The target is a DUF5753 domain-containing protein from Nocardia.

Target sequence: MATNAVDVREYPLLGGQTAYAVTRGTHTILVTPPSRISSPTHWEIWRLRSSCTLARARTAAEGIEHAHAILTR

Starting antibody Fv, each chain numbered sequentially: VH: QVQLVESGGGLVKPGGSLRLSCVSSGFNILLNFMSWVRQAPGGGLEWVANIVPRINLKYYVDSVKGRFTSSRDNTKNSLFLQLNSLRAEDTGIYYCTRTYGNDENWGQGTLVTVSS VL: DVVLTQSPLSLPVILGQPASISCRSSQSYLDLDGNDRLNWFQQRPGQSPRRLIYKASNRDSGVPERFSGSGSGTDFTLEISRVEAEDVGIYYCMQDPDTTATFGQGTKVEIK

Predicted starting complex, target first:
């Protein structure tokens, strides 16, 4: 179901961390915490299918804000 | 050099189970969008399942929901598809695929035959 | 649900001549950059499918220049400018939004 509203869904990860899926209509952007295998110091904001990083952020809230901005352009 | 090698196909009766494996090299499966696509006798292709990079988020075609489960084992760089409650219409060649950026790679496929 | 309809389903071709395959989607899918999420695959006899075109018109690495994709919205075309013997096989269009993928029925390309 496609909508104009932005939906934020949490996905708990190991070690007590949380990832976020930010969706508008048919588009989903992932916001994932720092990890030693990809981005050890920053949250990553990336497109679900391509896996390419769109932005980096210092906090989850900042990352979700970036995702929201991308989805509402 | 990216490689994907599927295995675990075979002949099974309706209602049976199989576990398909996709052993991968040249990339880290945790950081890549991984999918299963099957090909029916006669040629038709159907996306079956995917698993999102980094997190445990999975999507399935409606016809297999509740019966098939996709998973990863990061220590073996391997993708798995558990096929339960198999039906004749599940017969086909199952391909493992990888997407990263604009790159896409397919394995050689493994044959699943569901027959009485 | 999305349906992709290919035309023709069987395409006899003459070596050295052009060939064209149509794909119509029941829904338009654009990514966040405004690109149509429409792909073309080739499957040669006995081989796995190989992607030729992504995002409607971009050739994948190693794909000969004789293959080109065009179209937008719901109508897309794959063209082979000069058919060669190795082009025999089945061609599929595929639409892959963020969470799913749908293939067309396939077009069988044969010489003669």

Nothing here is measured in a laboratory: every structure and every outcome is a computed prediction.

## Round 1

Q: What does heavy-chain L57R+G101S do to the starting design?

A: It is predicted to be neutral. In CDR-H2, R57 still rests against target Y11 and adds a hydrogen bond to it, but approaches the like-charged target R9, so gain and cost may cancel. In CDR-H3, S101 keeps the backbone hydrogen bond with target S50. The starting design remains the current lead.

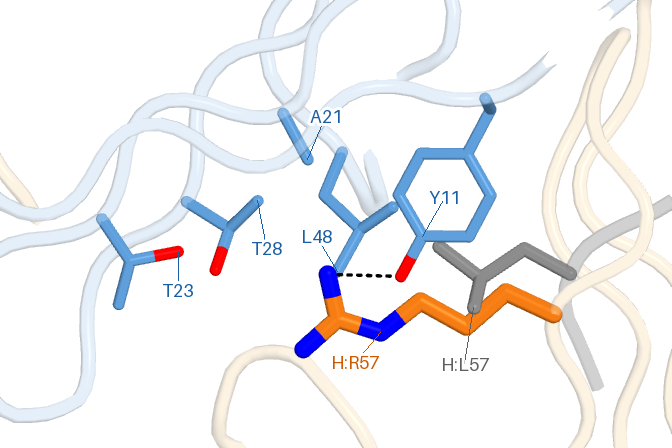
Heavy-chain L57R, old side chain gray and new orange, with target residues including Y11 and L48 in blue. Dashes in these pictures mark polar contacts in a single prediction; the discussion ignores those that don't recur across predictions.

## Round 2

Q: How does heavy-chain N50L+L57V, in CDR-H2, fare?

A: It is predicted to bind far worse. The antibody cannot be placed reliably, so its new contacts are unknown. Heavy-chain N50 has no steady target contact in the current lead, so leucine might disturb the antibody itself, while valine may reach target Y11 poorly.

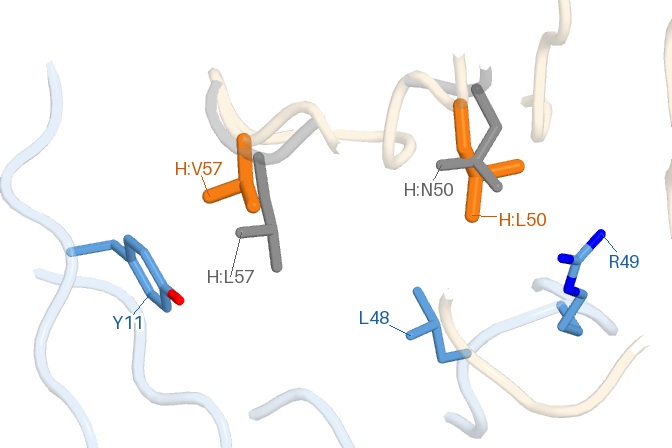
Heavy-chain N50L+L57V with target Y11, L48 and R49.

## Round 3

Q: What about heavy-chain L57N with light-chain L32F?

A: This is a poorer predicted binder. Heavy-chain N57 only grazes target Y11. In CDR-L1, F32 keeps target H27 and R47 but trades I29 for I70 and L71. Either loss of leucine packing could be responsible.

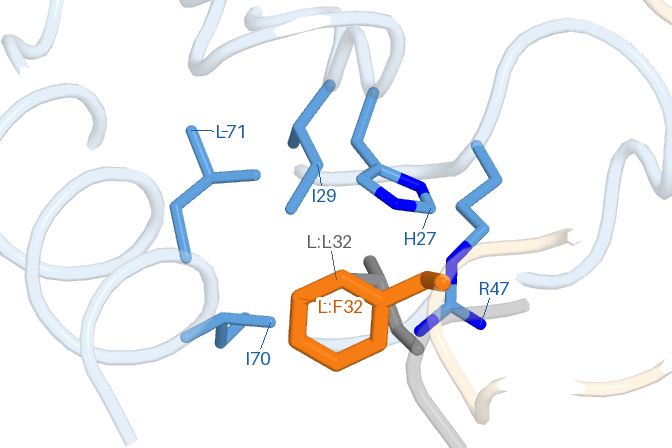
Light-chain L32F with target H27, I29, R47, I70 and L71.

## Round 4

Q: What follows from light-chain Y29T+R37Y, in CDR-L1?

A: The pair is predicted to be deleterious. It removes a positive charge near target R49, but neither new residue holds a target contact. The tyrosine's packing against target T26 disappears, as do hydrogen bonds from the light-chain backbone to target H27 and R49. New salt bridges elsewhere apparently do not compensate.

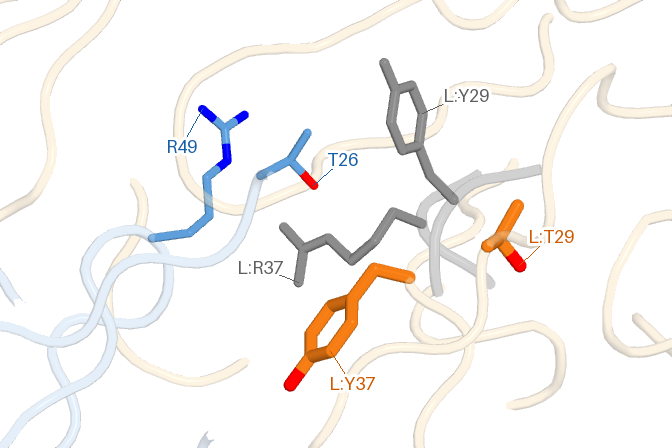
Light-chain Y29T+R37Y with target T26 and R49.

## Round 5

Q: How does heavy-chain F33I+V52W with light-chain P97T compare?

A: It is a far poorer predicted binder, with no dependable placement. In the current lead, F33 of CDR-H1 lies against target L48 and R49, V52 of CDR-H2 meets target W46 and L48, and the backbone of P97 in CDR-L3 bonds to target R49. Tryptophan may overcrowd this patch, though no change is tested alone.

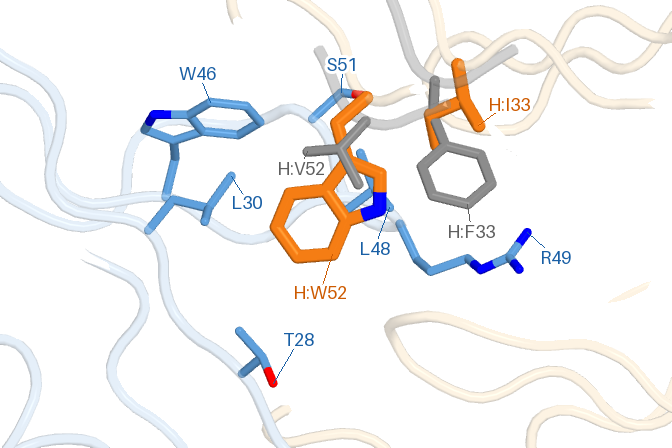
Heavy-chain F33I+V52W with target residues including W46, L48 and R49.

## Round 6

Q: What is the effect of light-chain D96P+T100S+A101E, in CDR-L3?

A: Predicted binding is about the same. Light-chain E101 gains a salt bridge with target R49, and S100 keeps its backbone hydrogen bond to that arginine, while P96 loses one. The exchanges may balance, and they are not carried forward.

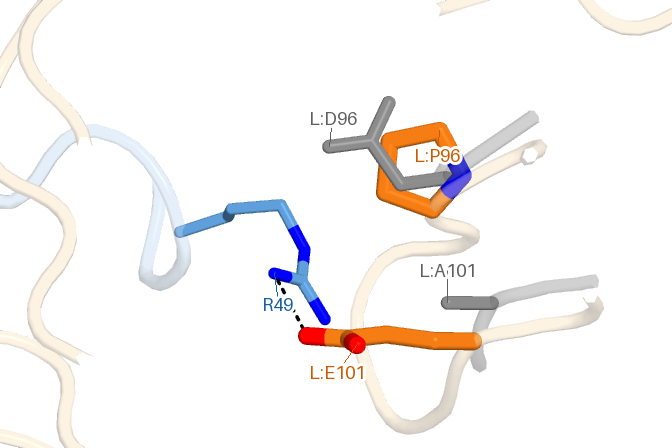
Light-chain D96P+A101E with target R49.

## Round 7

Q: What happens with heavy-chain R54P+I55V, in CDR-H2?

A: The design is predicted to bind worse. Proline merely leans on target T32, whereas arginine hydrogen-bonds to it, pairs with target E44 and lies against target W46. Heavy-chain V55 still meets target L13, so losing the arginine seems the likelier cost.

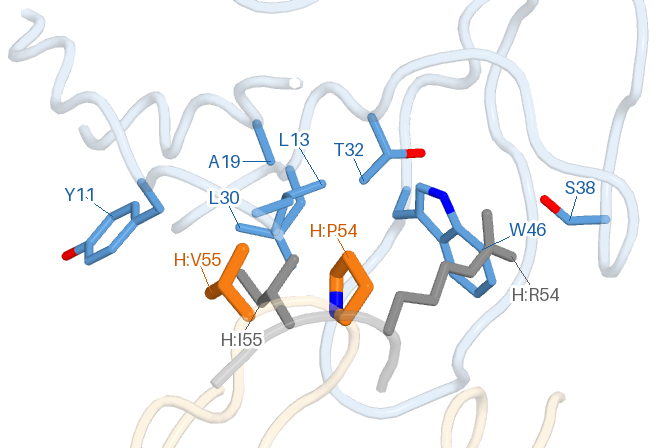
Heavy-chain R54P+I55V with target residues including L13, T32 and W46.

## Round 8

Q: How does heavy-chain L31M with light-chain D98R fare?

A: It is predicted to be strongly deleterious, and the arrangement of the complex becomes uncertain. In the current lead, L31 of CDR-H1 touches target I37, and D98 of CDR-L3 hydrogen-bonds to the backbone of target T28. Arginine cannot accept hydrogen bonds as aspartate does, and its charge may be unwelcome near target R49.

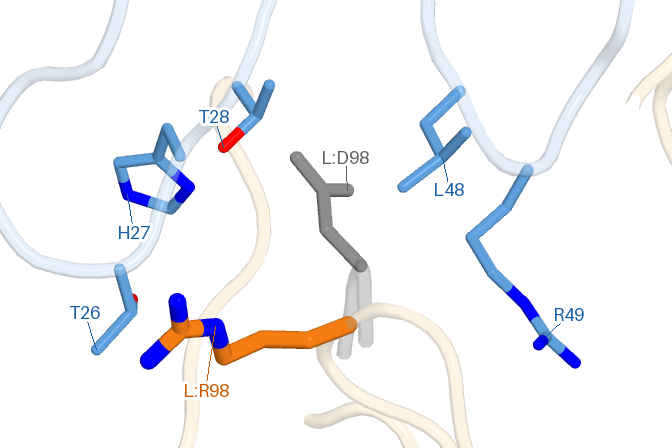
Light-chain D98R with target residues including T28 and R49.

## Round 9

Q: What does heavy-chain V52I+I55F do?

A: It gives a poorer predicted binder, with no trustworthy pose. Both CDR-H2 residues stay hydrophobic but grow. Their predecessors meet target W46, L48 and L13, which may leave little spare room.

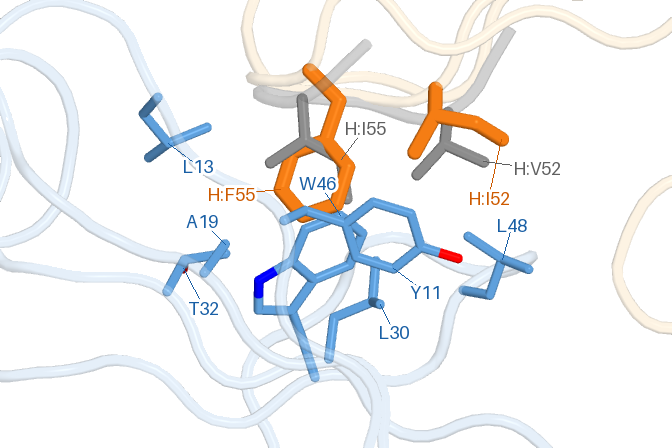
Heavy-chain V52I+I55F with target residues including L13, W46 and L48.

## Round 10

Q: What about heavy-chain I55L with light-chain L32H?

A: This combination is predicted to bind worse. Heavy-chain residue 55 moves from target L13 to target L30. Light-chain H32 hydrogen-bonds to target R47 and reaches I70, but leaves H27 and I29. Phenylalanine here also loses target I29, suggesting that this hydrophobic contact matters.

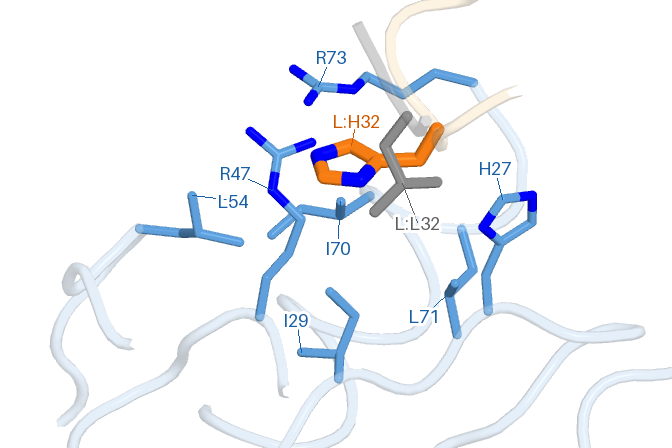
Light-chain L32H with target residues including H27, I29, R47 and I70.

## Round 11

Q: How does heavy-chain L31Y+P53A+Y100D compare?

A: It is predicted to bind better and becomes the current lead. In CDR-H3, D100 replaces simple packing against target S51 with hydrogen bonds to its side chain and backbone. The neighbouring heavy-chain G101 switches its backbone partner from target S50 to R49. Heavy-chain Y31 only skims target I37, and A53 gives up target W46, so the aspartate is the most plausible contributor, although it is not isolated.

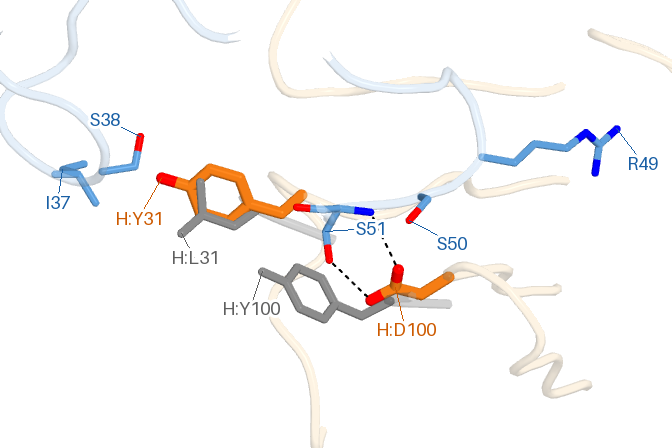
Heavy-chain L31Y+Y100D with target residues including I37, R49 and S51.

## Round 12

Q: What follows from heavy-chain G101T with light-chain Y29N?

A: The result is a far poorer predicted binder. Heavy-chain T101 hydrogen-bonds to target S50 but loses glycine's backbone pairing with target R49, and light-chain N29 scarcely reaches target T26. Since serine is tolerated at heavy-chain 101 in the starting design, threonine's branching may be the difficulty.

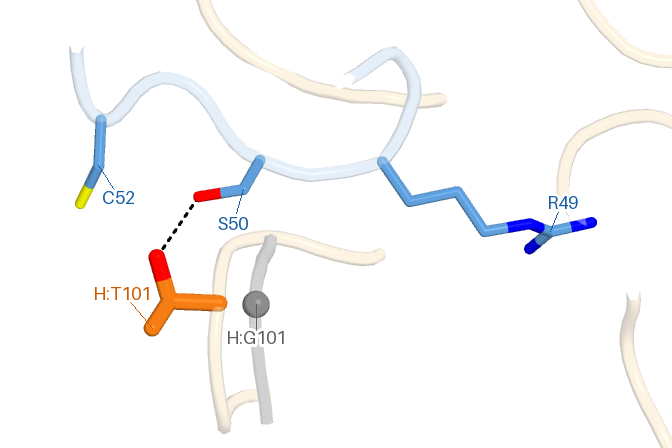
Heavy-chain G101T with target R49, S50 and C52.

## Round 13

Q: What is the effect of heavy-chain F33I with light-chain D33E?

A: It is predicted to be strongly deleterious, and no reliable complex emerges. The changes remove the aromatic ring against target L48 and R49 and lengthen the CDR-L1 acid that pairs with target R47. Preserving hydrophobicity and charge may not suffice when shape changes.

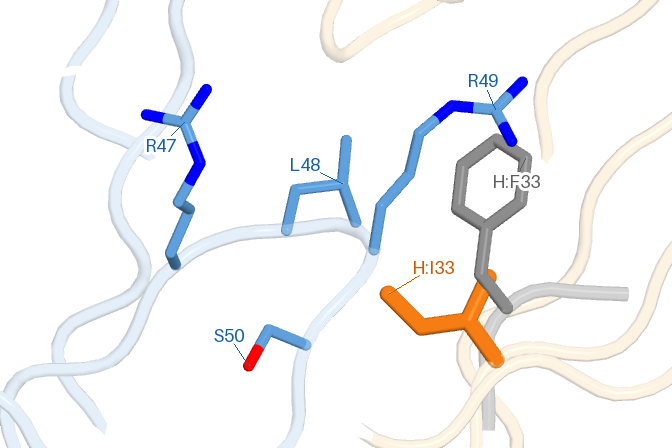
Heavy-chain F33I with target R47, L48, R49 and S50.

## Round 14

Q: How does heavy-chain L57E with light-chain Y29V+D98K fare?

A: It is predicted to bind far worse, and the antibody shifts on the target. Heavy-chain E57 loses target Y11, and light-chain V29 loses target T26. Light-chain K98 keeps a backbone hydrogen bond to target R49 but drops the aspartate's contacts with target T26 and T28. As in round 8, a positive charge here is one suspect.

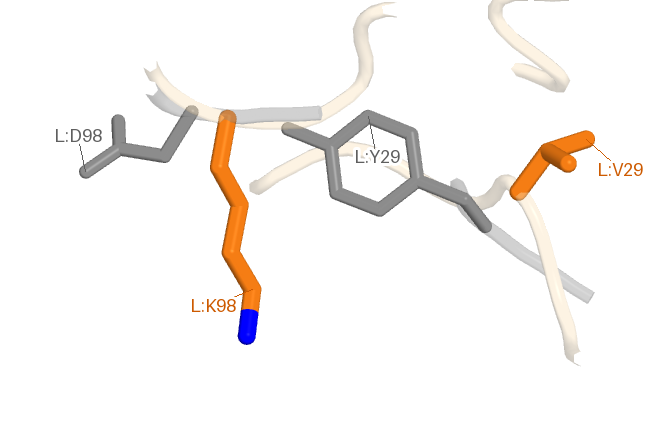
Light-chain Y29V+D98K, with the old binder laid onto the new pose and no target residue close enough to draw.

## Round 15

Q: What does heavy-chain V52I+D100T+G101V do?

A: It makes a far poorer predicted binder whose contacts cannot be read with confidence. It alters the valine against target L48, the aspartate bonded to target S51 and the glycine paired with target R49. Branching at heavy-chain 101 and extra bulk at 52 both echo earlier losses, but their shares are unknown.

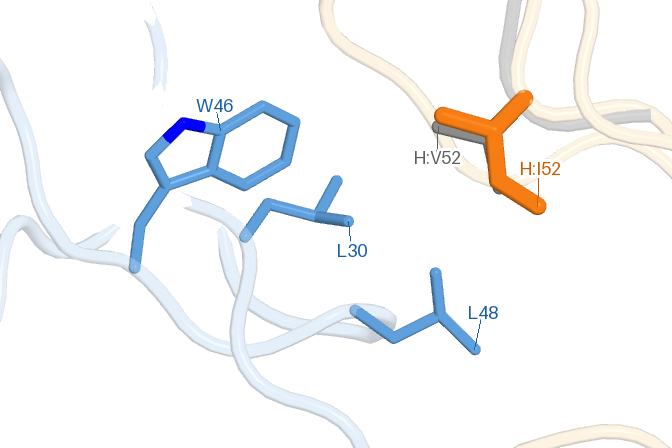
Heavy-chain V52I with target L30, W46 and L48.

## Round 16

Q: What happens with heavy-chain Y31L and light-chain A101N?

A: The pair is predicted to be beneficial and is carried into the current lead. The restored heavy-chain L31 settles against target I37, as does its neighbour L30. In CDR-L3, N101 hydrogen-bonds to target R49, where alanine has no steady contact. Either gain, or both, could account for the result.

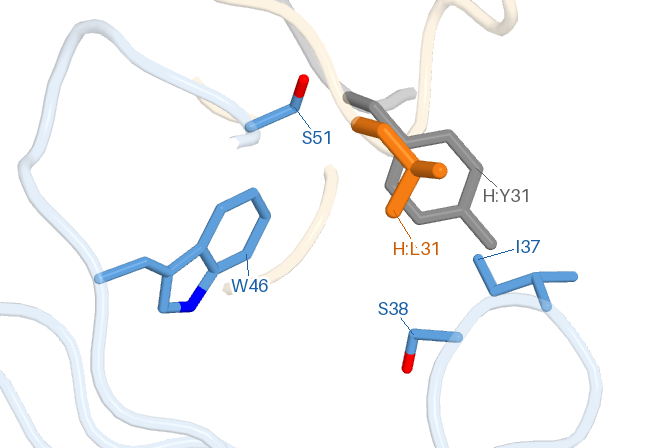
Heavy-chain Y31L with target I37, S38, W46 and S51.

## Round 17

Q: How does heavy-chain F33D+L57W with light-chain D33N compare?

A: It is predicted to bind far worse, without a credible placement. A charge replaces the ring beside hydrophobic target L48, a bulky tryptophan replaces the leucine at target Y11, and target R47 loses its acidic partner. Any of these could be costly.

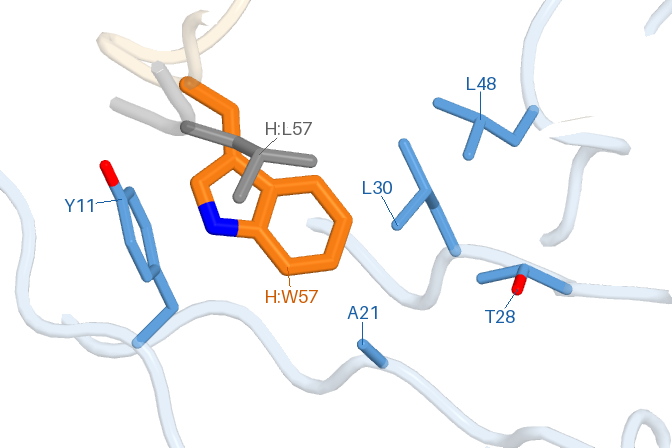
Heavy-chain L57W with target residues including Y11, A21 and L48.

## Round 18

Q: What about heavy-chain A53K with light-chain Y29R?

A: This is a better predicted binder and becomes the current lead. Where alanine makes no lasting contact, K53 of CDR-H2 lies along target L30, W46 and L48 and hydrogen-bonds to the backbone of target S50. Lysine's long hydrocarbon stem and polar tip plausibly suit that mixed surface. Heavy-chain R54 leaves target W46 and bonds to the backbone of target P33. Light-chain R29 only brushes target T26, which points toward the lysine without proving its role.

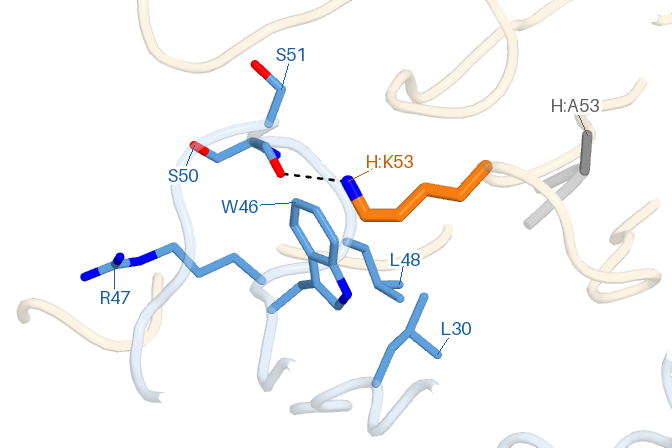
Heavy-chain A53K with target residues including L30, W46, L48 and S50.

## What the predictions favor

The best design is that of round 18, predicted to bind far better than the start. Its net changes are heavy-chain P53K+Y100D and light-chain Y29R+A101N.

Final sequence: VH: QVQLVESGGGLVKPGGSLRLSCVSSGFNILLNFMSWVRQAPGGGLEWVANIVKRINLKYYVDSVKGRFTSSRDNTKNSLFLQLNSLRAEDTGIYYCTRTDGNDENWGQGTLVTVSS VL: DVVLTQSPLSLPVILGQPASISCRSSQSRLDLDGNDRLNWFQQRPGQSPRRLIYKASNRDSGVPERFSGSGSGTDFTLEISRVEAEDVGIYYCMQDPDTTNTFGQGTKVEIK

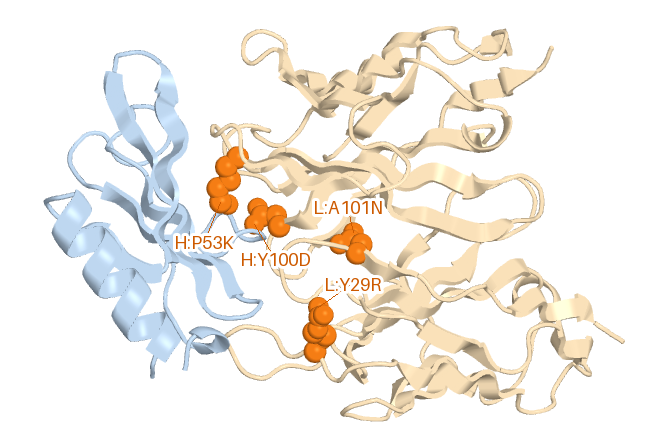
The whole final complex, target pale blue and binder pale orange, with side chains that differ from the start as orange spheres.

The predictions favor a binder built around the target stretch from W46 to S51. Its polar residues are best served by short acids and amides: light-chain D33 for target R47, light-chain D96 and N101 for target R49, and heavy-chain D100 for target S51. Backbone hydrogen bonds from heavy-chain G101 and CDR-L3 also hold target R49, while light-chain D98 bonds to the backbone of target T28.

Around these, the favored packing comes from an aromatic ring at heavy-chain 33 against target L48 and R49, and a long side chain with a donor tip at heavy-chain 53, beside an arginine at 54. Medium aliphatic residues complete the surface: heavy-chain L30 and L31 at target I37, heavy-chain I55 at target L13 and L30, and light-chain L32 at target H27 and I29. At heavy-chain 57, leucine or arginine preserves contact with target Y11.

The predictions disfavor positive charge at light-chain 98, rings at light-chain 32, branched threonine or valine at heavy-chain 101, enlarging heavy-chain V52, and replacing heavy-chain F33 or light-chain D33. Because every round combines changes, each of these preferences is an inference.